The starting design was a nanobody (VHH) of 124 residues, set against an integrase from Pseudomonas; the target sequence used may be only one domain of the protein. Nanobodies usually bind through three loops, CDR1, CDR2 and CDR3, and every substitution described here fell in one of them. The model did not settle on a trustworthy placement for the starting design, so none of its residues could be assigned a target contact. How each sequence change fared was inferred from a structure prediction model's rating of the interface, so structures and outcomes alike were computed, not measured. Residues are numbered sequentially along each chain, not by an antibody scheme.

Target sequence: MDVVKTLKPGKNGTKRLVEIYGDDLVAVRYRLDSKRQLSYTTVELIIERKPAPDKGINRTAQRIYQNRQTVGLRILRHETDLQRLVKSHGAKWQPARQVWLMRRGDAIKLGLSERIIEP

Starting design: QVQLVESGGGLVQAGGSLTLSCVASGRTDSTRYMGWFRQAPGKEREFVAAILLTADYTNYADSVKGRFTISRDDAKNTVYLQMNSLKPEETAVYYCAAARNINFLYNPESALYWGQGTQVTVSS

Folding the sequences together gives this model.
């Protein structure tokens, strides 16, 4: 069976199938079987959802995401040289929480990972 | 693994100067800090100075501020401690240390690597 046309959910002609299959519908495909002299409408469906495997690509993406997140840093009032260091690297003082806010990746580069306070 | 080798210790008169060196070799990709500690006979090991390897940051014990200077030469993987105006009470074994995190300044047990130490003796 040869695919002659593919429609995404929401295109004209897919409304009935979207109503039947909902978010499981990935595509609607029109097919031709020349040997049988028949045309077919077929659907591609999600039949199972589960968490993505913990593989190197997923770990890399998760690490990049985590390193871009803003975190709080525990820096004591008397550690003024350290306050200047983080400020010069883009940290912002947050008076309400009494912490310095910095990207996680930047804090790790400065050897401050043990000073991180999670939100 | 990182190996740390100190040099430059010796005997000096009070008010004199010495320069200590610490050469780091091996895989250093997890090390963010290097520093100096000292231990006098019968005393606990105490912090002297530290330097961040990835930015411009140094820290000194109050007792040595203004007299000691820590510096680095990245091409030689070497950290230096310039000690000026030395006092007899600064007689000790001086140790080089390397660490991942700044907290080793307050907790020497969090350092990843230690050198063998170099003796500094300040005579009166």
């Amino acid at each position: 069976m040869d695919v002659v046309k593919t429609l995404k959910p929401g295109k004209n002609g897919t409304k009935r199938l979207v109503e039947i299959y909902g978010d499981d519908l990935v595509a609607v495909r029109y097919r031709l079987d020349s040997k049988r002299q028949l045309s077919y409408t077929t659907v591609e469906l999600i039949i199972e959802r589960k968490p993505a495997p913990d593989k190197g690509i997923n770990r890399t993406a998760q690490r990049i995401y985590q390193n871009r997140q803003t975190v709080g840093l525990r820096i004591l009032r008397h550690e003024t040289d350290l306050q200047r260091l983080v400020k010069s690297h883009g940290a912002k003082w947050q008076p309400a929480r009494q912490v310095w806010l910095m990207r996680r990746g930047d804090a790790i580069k400065l050897g401050l990972s043990e000073r991180i306070i999670e939100p | 693994q990182v190996q740390l080798v100190e040099s430059g210790g010796g005997l000096v008169q009070a008010g004199g100067s010495l320069t200590l060196s610490c050469v780091a070799s091996g895989r250093t990709d997890s090390t963010r800090y290097m520093g100096w500690f000292r231990q006098a006979p019968g005393k606990e090991r105490e912090f002297v100075a530290a330097i961040l390897l990835t930015a411009d940051y140094t820290n000194y014990a109050d007792s040595v501020k203004g007299r000691f200077t820590i510096s680095r030469d990245d091409a030689k993987n070497t950290v230096y401690l310039q000690m000026n105006s030395l006092k007899p009470e600064e007689t000790a074994v001086y140790y080089c240390a390397a660490a991942r995190n700044i907290n080793f300044l307050y907790n020497p047990e969090s350092a990843l690597y230690w050198g063998q130490g170099t003796q500094v003796t300040v005579s009166s």

The first mutant carried A55->S in CDR2, swapping a small nonpolar side chain for a small polar one. What A55 touched in the parent sequence was unknown. With A55->S in this binder, predicted binding to the target went down. S55 had no reliable contacts either, so the structures did not explain the drop. The parent sequence stayed as it was.

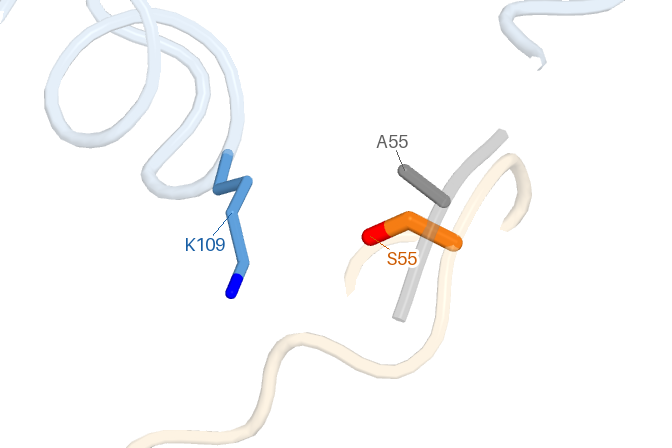
A55->S near the target's K109, with the old side chain in gray, the new one in orange and the target's residues in blue. Only one of the repeated predictions is pictured each time, with dashes for its possible hydrogen bonds; the description keeps to bonds found in a majority of the models.

The next mutant combined two CDR2 substitutions, L52->E and Y57->F. The first put a negative charge in place of a greasy side chain; the second removed only a hydroxyl. Neither original residue had a dependable contact to lose. L52->E + Y57->F was predicted to weaken binding. The mutant's placement was also uncertain, and the pair was not separated, so neither substitution could be blamed. Neither was kept.

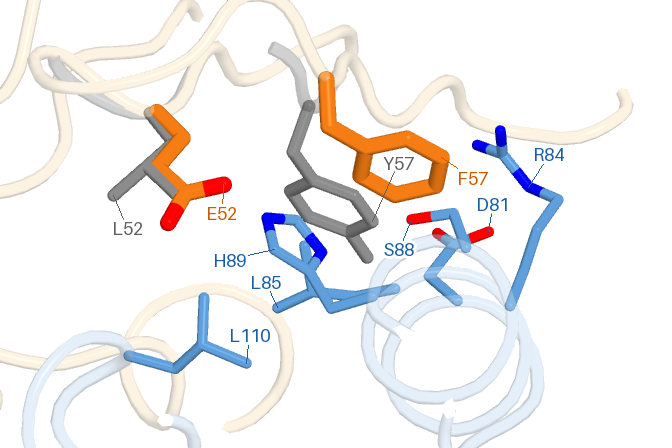
L52->E and Y57->F, with the target's D81, R84, L85, S88, H89 and L110 drawn.

Y57->K + T58->S came next, again in CDR2. Lysine replaced an aromatic ring with a flexible positive chain, while serine kept the hydroxyl of threonine and lost a methyl group. The parent's contacts here were still unknown. The predicted outcome of Y57->K + T58->S was a loss of binding to the target. No trustworthy contacts appeared, which left the result unexplained, and the parent sequence was retained.

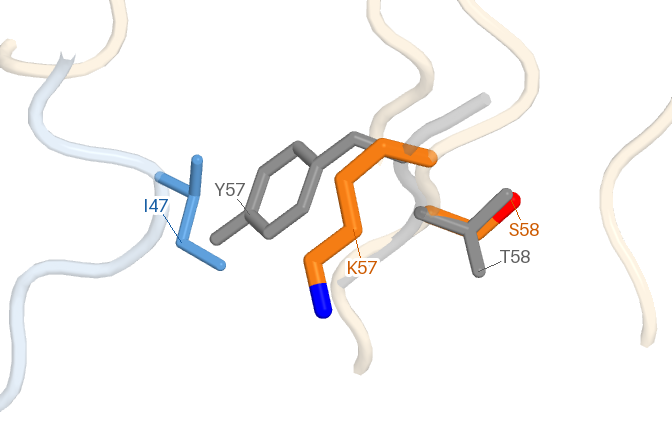
Y57->K and T58->S, with the target's I47 drawn.

T54->Q, also in CDR2, exchanged a compact polar side chain for a longer one. T54 had no contact that could be read with confidence. For the binder carrying T54->Q, the predicted association with the target was disfavored relative to the parent sequence. Q54 could not be placed reliably, so the contacts gave no reason, and T54 remained.

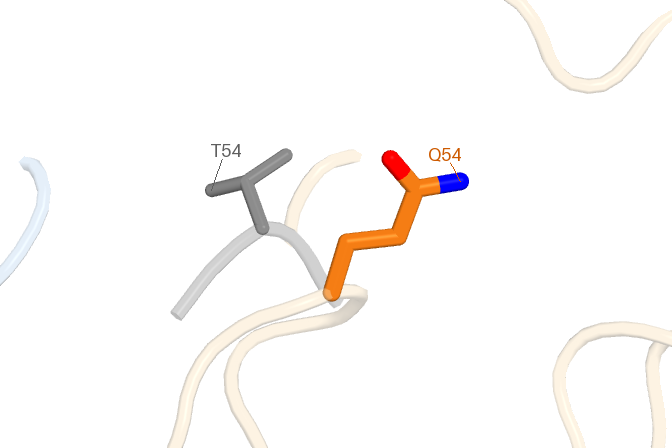
T54->Q, with no target residue close enough to be drawn.

The following mutant joined A55->G in CDR2 to Y106->R in CDR3. Glycine removed the last bit of side chain at 55, and arginine put a positive charge where a tyrosine had been. Neither parent residue had an established partner. With A55->G + Y106->R in this binder, predicted binding to the target went down. Again no confident contacts emerged, and the two effects could not be told apart. Both substitutions were dropped.

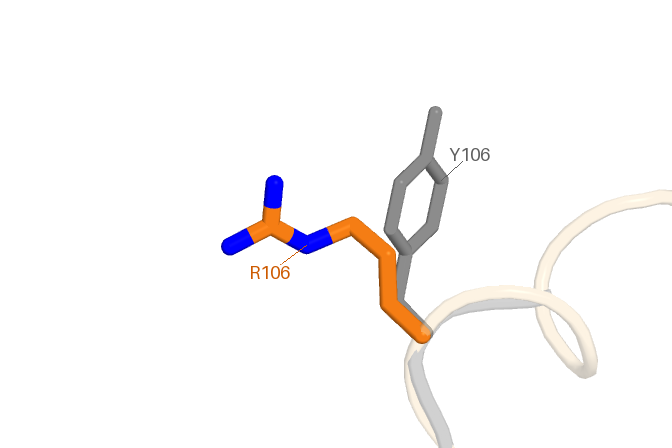
Y106->R, with no target residue close enough to be drawn.

T58->Q + S110->K paired a longer polar side chain in CDR2 with a positive charge in CDR3. The original T58 and S110 had no known contacts. T58->Q + S110->K was predicted to improve binding, and both substitutions were carried forward. The complex could now be read: K110 packed against the target's E114 and formed a salt bridge with it, whereas Q58 made no lasting contact. Opposite charges probably suited each other at 110, although the pair was never split to prove it.

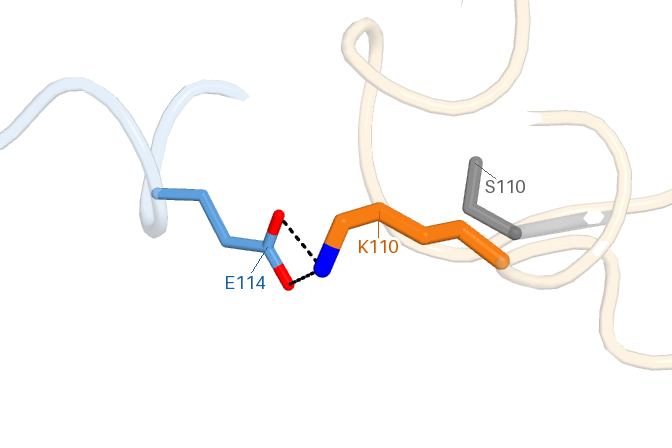
S110->K beside the target's E114.

With a readable parent, the next mutant, Y57->D + N101->S, could be judged against real contacts. In CDR2, Y57 lay against the target's D81, L82 and L85. In CDR3, the side chain of N101 hydrogen-bonded to S113 and to the backbone of S113 and E114, and also packed on E114. The predicted outcome of Y57->D + N101->S was a large loss of binding to the target. The confident placement disappeared. Aspartate would have set a negative charge beside two leucines and the acidic D81, a likely problem, but the share owed to N101->S was unknown. The parent sequence was unchanged.

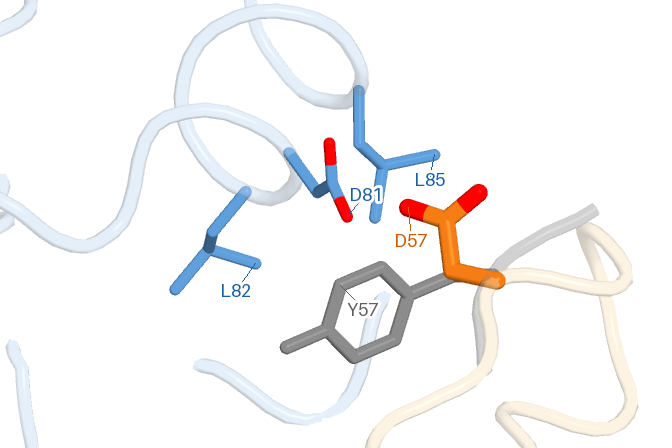
Y57->D, with the target's D81, L82 and L85 drawn.

A55->S was then tried again, this time on the improved parent. A55 lightly brushed the target's L85, H89 and L110. For the binder carrying A55->S, the predicted association with the target was strongly disfavored relative to the parent sequence. No dependable contacts remained. A polar hydroxyl may have fitted poorly beside the two leucines, though such slight contacts hardly account for so large a drop. A55 stayed.

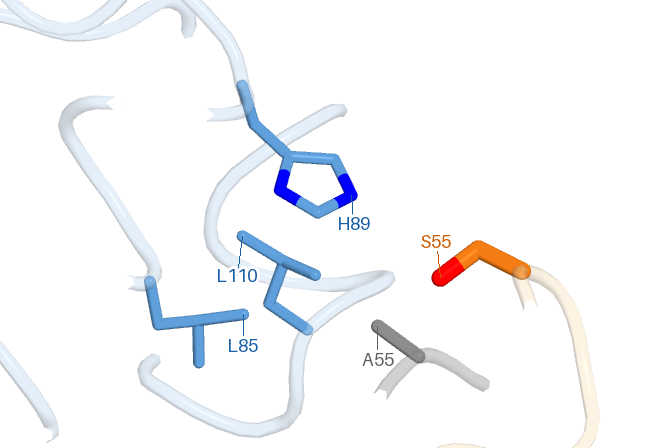
A55->S, with the target's L85, H89 and L110 drawn.

The next mutant carried R32->T in CDR1 and N101->Q in CDR3. The side chain of R32 hydrogen-bonded to the backbone of the target's I108 and K109 and packed on K109 and G111; N101 held its bonds to S113 and E114. With R32->T + N101->Q in this binder, predicted binding to the target stayed put. T32 kept only the packing on G111. Q101 still bonded to S113, through both its side chain and its backbone, and packed on S113 and E114. Glutamine carries the same amide group as asparagine, which probably preserved much of that role. With no gain, neither substitution was adopted.

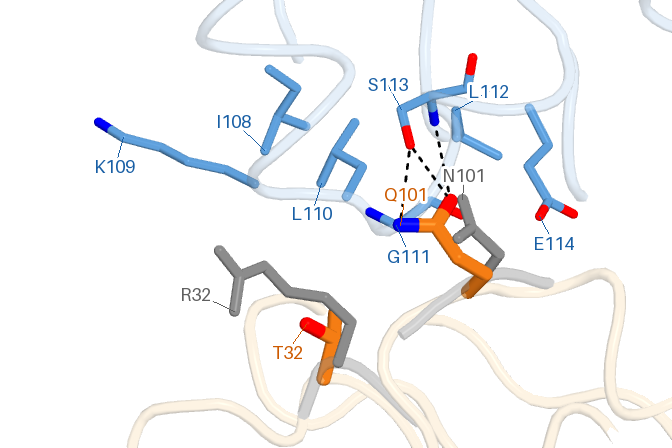
R32->T and N101->Q, with the target's I108, K109, L110, G111, L112, S113 and E114 drawn.

N101->I + I102->L changed two neighbors in CDR3. N101 made the polar contacts already described, while I102 packed on the target's L82, L112 and R115 and its backbone hydrogen-bonded with the backbone of G111. N101->I + I102->L was predicted to weaken binding severely. The confident placement was lost. Isoleucine cannot make the side-chain hydrogen bonds of N101, which is a plausible cause, but a contribution from I102->L could not be excluded. Both original residues were retained.

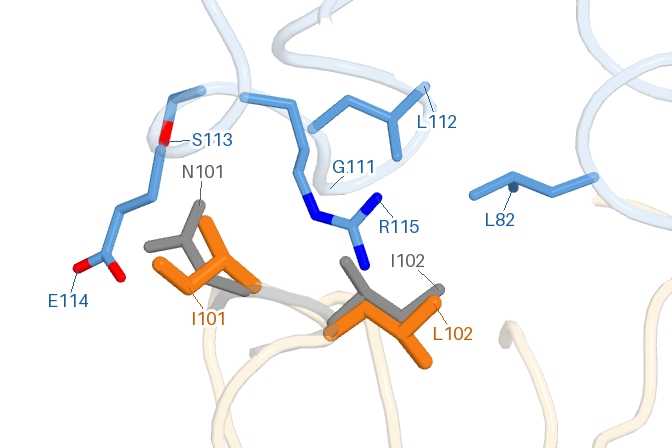
N101->I and I102->L, with the target's L82, G111, L112, S113, E114 and R115 drawn.

N103->K was a single substitution in CDR3. N103 hydrogen-bonded to both E114 and R115 of the target, one acidic and one basic. The predicted outcome of N103->K was a large loss of binding to the target, with no trustworthy placement left. Lysine could have attracted E114, but it would have brought a like charge toward R115, so a neutral polar side chain probably suited this mixed pair better. N103 was kept.

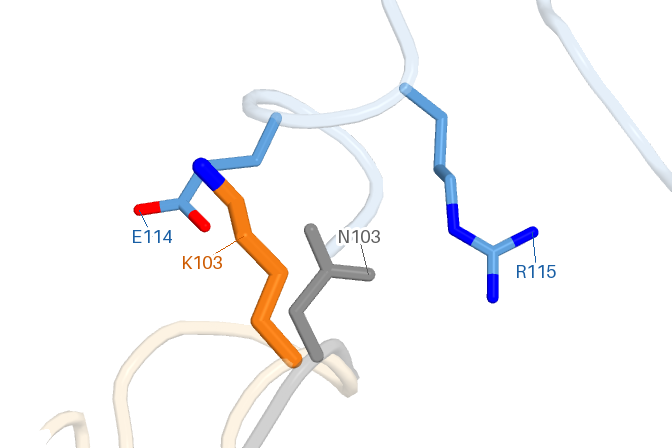
N103->K, with the target's E114 and R115 drawn.

T31->I + Y57->F came next. T31, in CDR1, had no lasting target contact, and Y57 still lay on D81, L82 and L85. For the binder carrying T31->I + Y57->F, the predicted association with the target was favored over the parent sequence, and both substitutions were carried forward. F57 covered the same three residues, I31 still touched nothing steadily, and the binder's unchanged Y33 gained packing on the target's L110. A purely nonpolar ring may have suited the leucines, but the two substitutions were not tested apart.

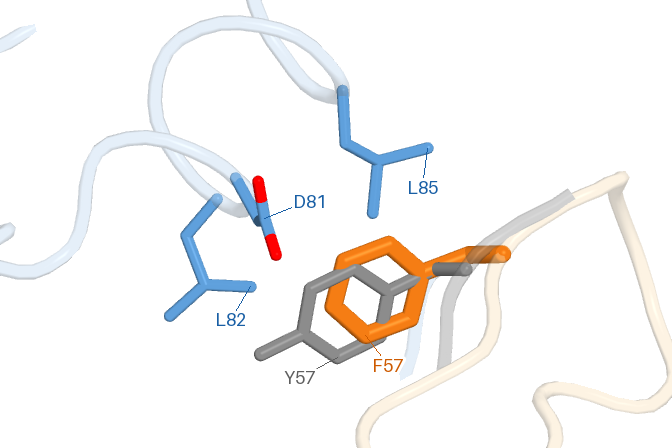
Y57->F, with the target's D81, L82 and L85 drawn.

R32->L + L52->F then changed CDR1 and CDR2 together. R32 hydrogen-bonded through its side chain to the backbone of I108 and packed on K109 and G111; L52 packed on the target's L85 and L110. With R32->L + L52->F in this binder, predicted binding to the target fell sharply. Neither new residue had a reliable contact. Leucine could not replace arginine's hydrogen bond, and phenylalanine may have been too bulky at 52, but the mutant did not say which mattered. The parent sequence stood.

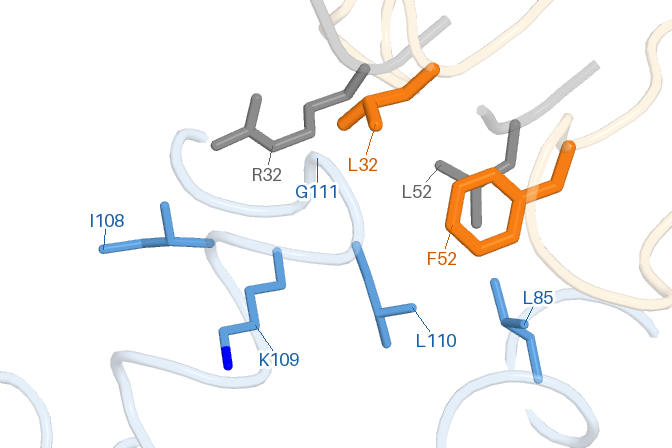
R32->L and L52->F, with the target's L85, I108, K109, L110 and G111 drawn.

Y33->F removed a single hydroxyl in CDR1. The side chain of Y33 hydrogen-bonded to the backbone of the target's L110 and packed on L110 and G111. Y33->F was predicted to weaken binding by a wide margin, and the confident placement went with it. Phenylalanine keeps the ring but cannot make that hydrogen bond, so the hydroxyl was probably what counted. Y33 stayed.

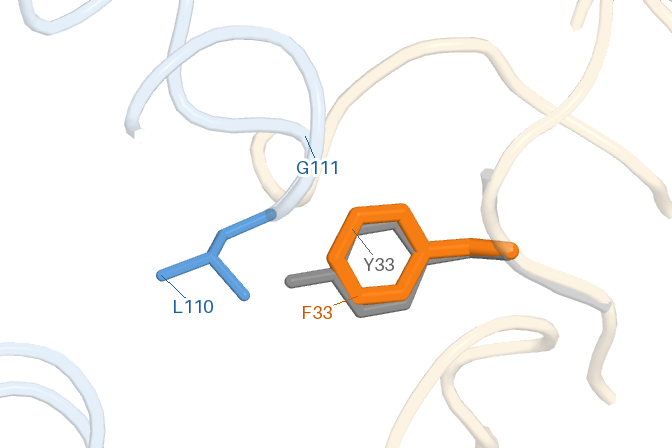
Y33->F, with the target's L110 and G111 drawn.

L52->E + K110->M altered a greasy contact and a charged one. L52 packed on L85 and L110, and K110 held its salt bridge with E114. The predicted outcome of L52->E + K110->M was a large loss of binding to the target. No dependable contacts survived. Glutamate would have put a charge among leucines, and methionine cannot form a salt bridge; either change could have hurt, and they were not separated. Neither was accepted.

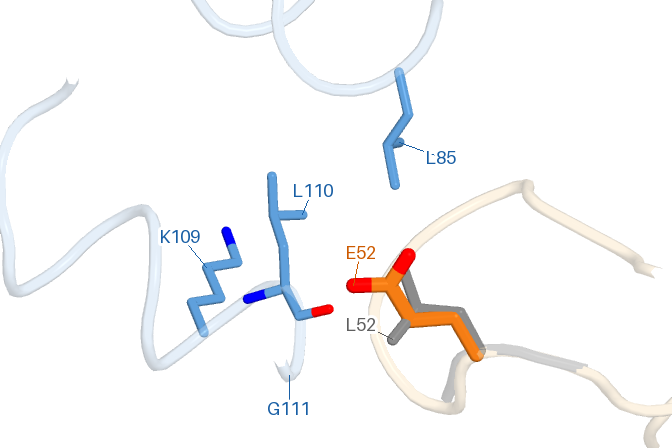
L52->E, with the target's L85, K109, L110 and G111 drawn.

N103->V returned to the CDR3 residue that hydrogen-bonded to E114 and R115. For the binder carrying N103->V, the predicted association with the target was strongly disfavored relative to the parent sequence, and the placement was no longer confident. Valine has no polar group in its side chain, so both hydrogen bonds would have been lost. N103 was retained.

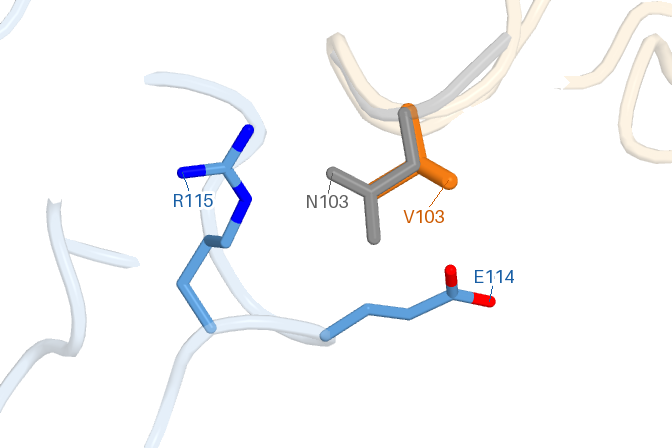
N103->V, with the target's E114 and R115 drawn.

N101->D replaced a neutral side chain with a negative one of nearly the same size. N101 bonded to S113 and to the backbone of S113 and E114, and packed on E114. With N101->D in this binder, predicted binding to the target went up, and the substitution was carried forward. D101 kept all of those contacts, even with its charge close to the like charge of E114. Elsewhere, I102 no longer packed on L112 and Y106 lost a hydrogen bond to E79. The contacts therefore did not explain the gain, only how the position tolerated the change.

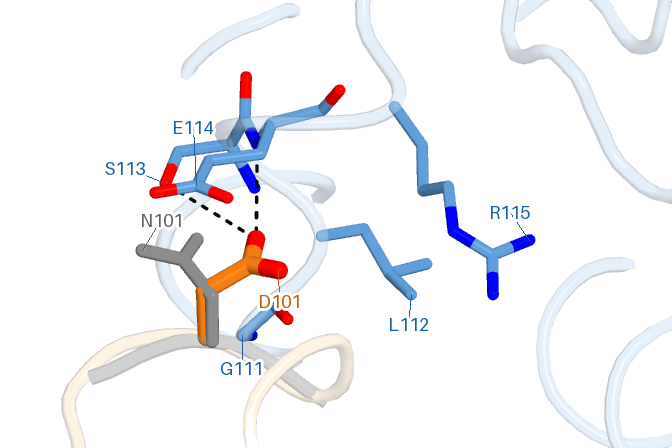
N101->D, with the target's G111, L112, S113, E114 and R115 drawn.

This was the best design overall, carrying T31->I, Y57->F, T58->Q, N101->D and S110->K. It was predicted to bind far better than the starting design, with moderate confidence in its interface.

Best design: QVQLVESGGGLVQAGGSLTLSCVASGRTDSIRYMGWFRQAPGKEREFVAAILLTADFQNYADSVKGRFTISRDDAKNTVYLQMNSLKPEETAVYYCAAARDINFLYNPEKALYWGQGTQVTVSS

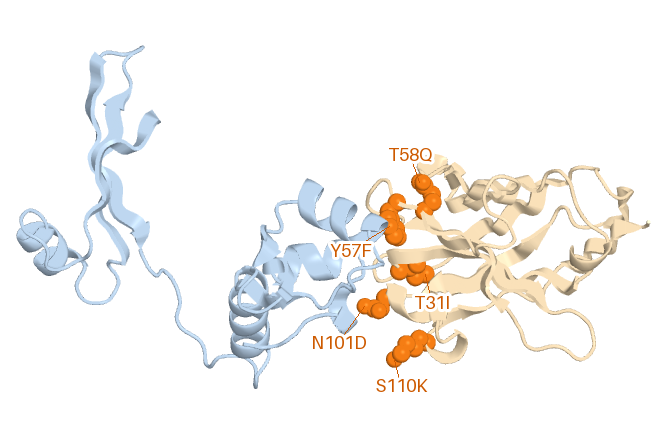
The whole complex, with the target in pale blue, the binder in pale orange and the side chains that differ from the start as orange spheres.

This target offered a leucine-rich patch (L82, L85, L110) beside a polar, charged stretch (S113, E114, R115), and the predictions favored a binder that matched each part in kind. In CDR2, they favored a nonpolar side chain at 52 and an aromatic one at 57; charged replacements at both positions accompanied losses, though always with a second substitution. Position 55 was best left as alanine, since serine failed on two parents. T54, which bonded to the backbone of K109 in the best design, was also best kept, although T54->Q was tried only on the start. In CDR1, Y33 needed its hydroxyl. R32 was less clear: threonine was tolerated alongside N101->Q, whereas leucine came with a large loss alongside L52->F.

In CDR3, the predictions favored a hydrogen-bonding side chain at 101, with aspartate ahead of asparagine, and a neutral polar one at 103, where both lysine and valine failed. I102 bridged the two regions, packing on L82 and bonding to G111 through its backbone, and was best kept, though its one replacement was never tested alone. A positive charge at 110 suited E114. The things to avoid were charge against the leucines, nonpolar side chains where hydrogen bonds are made, and positive charge at 103 near R115.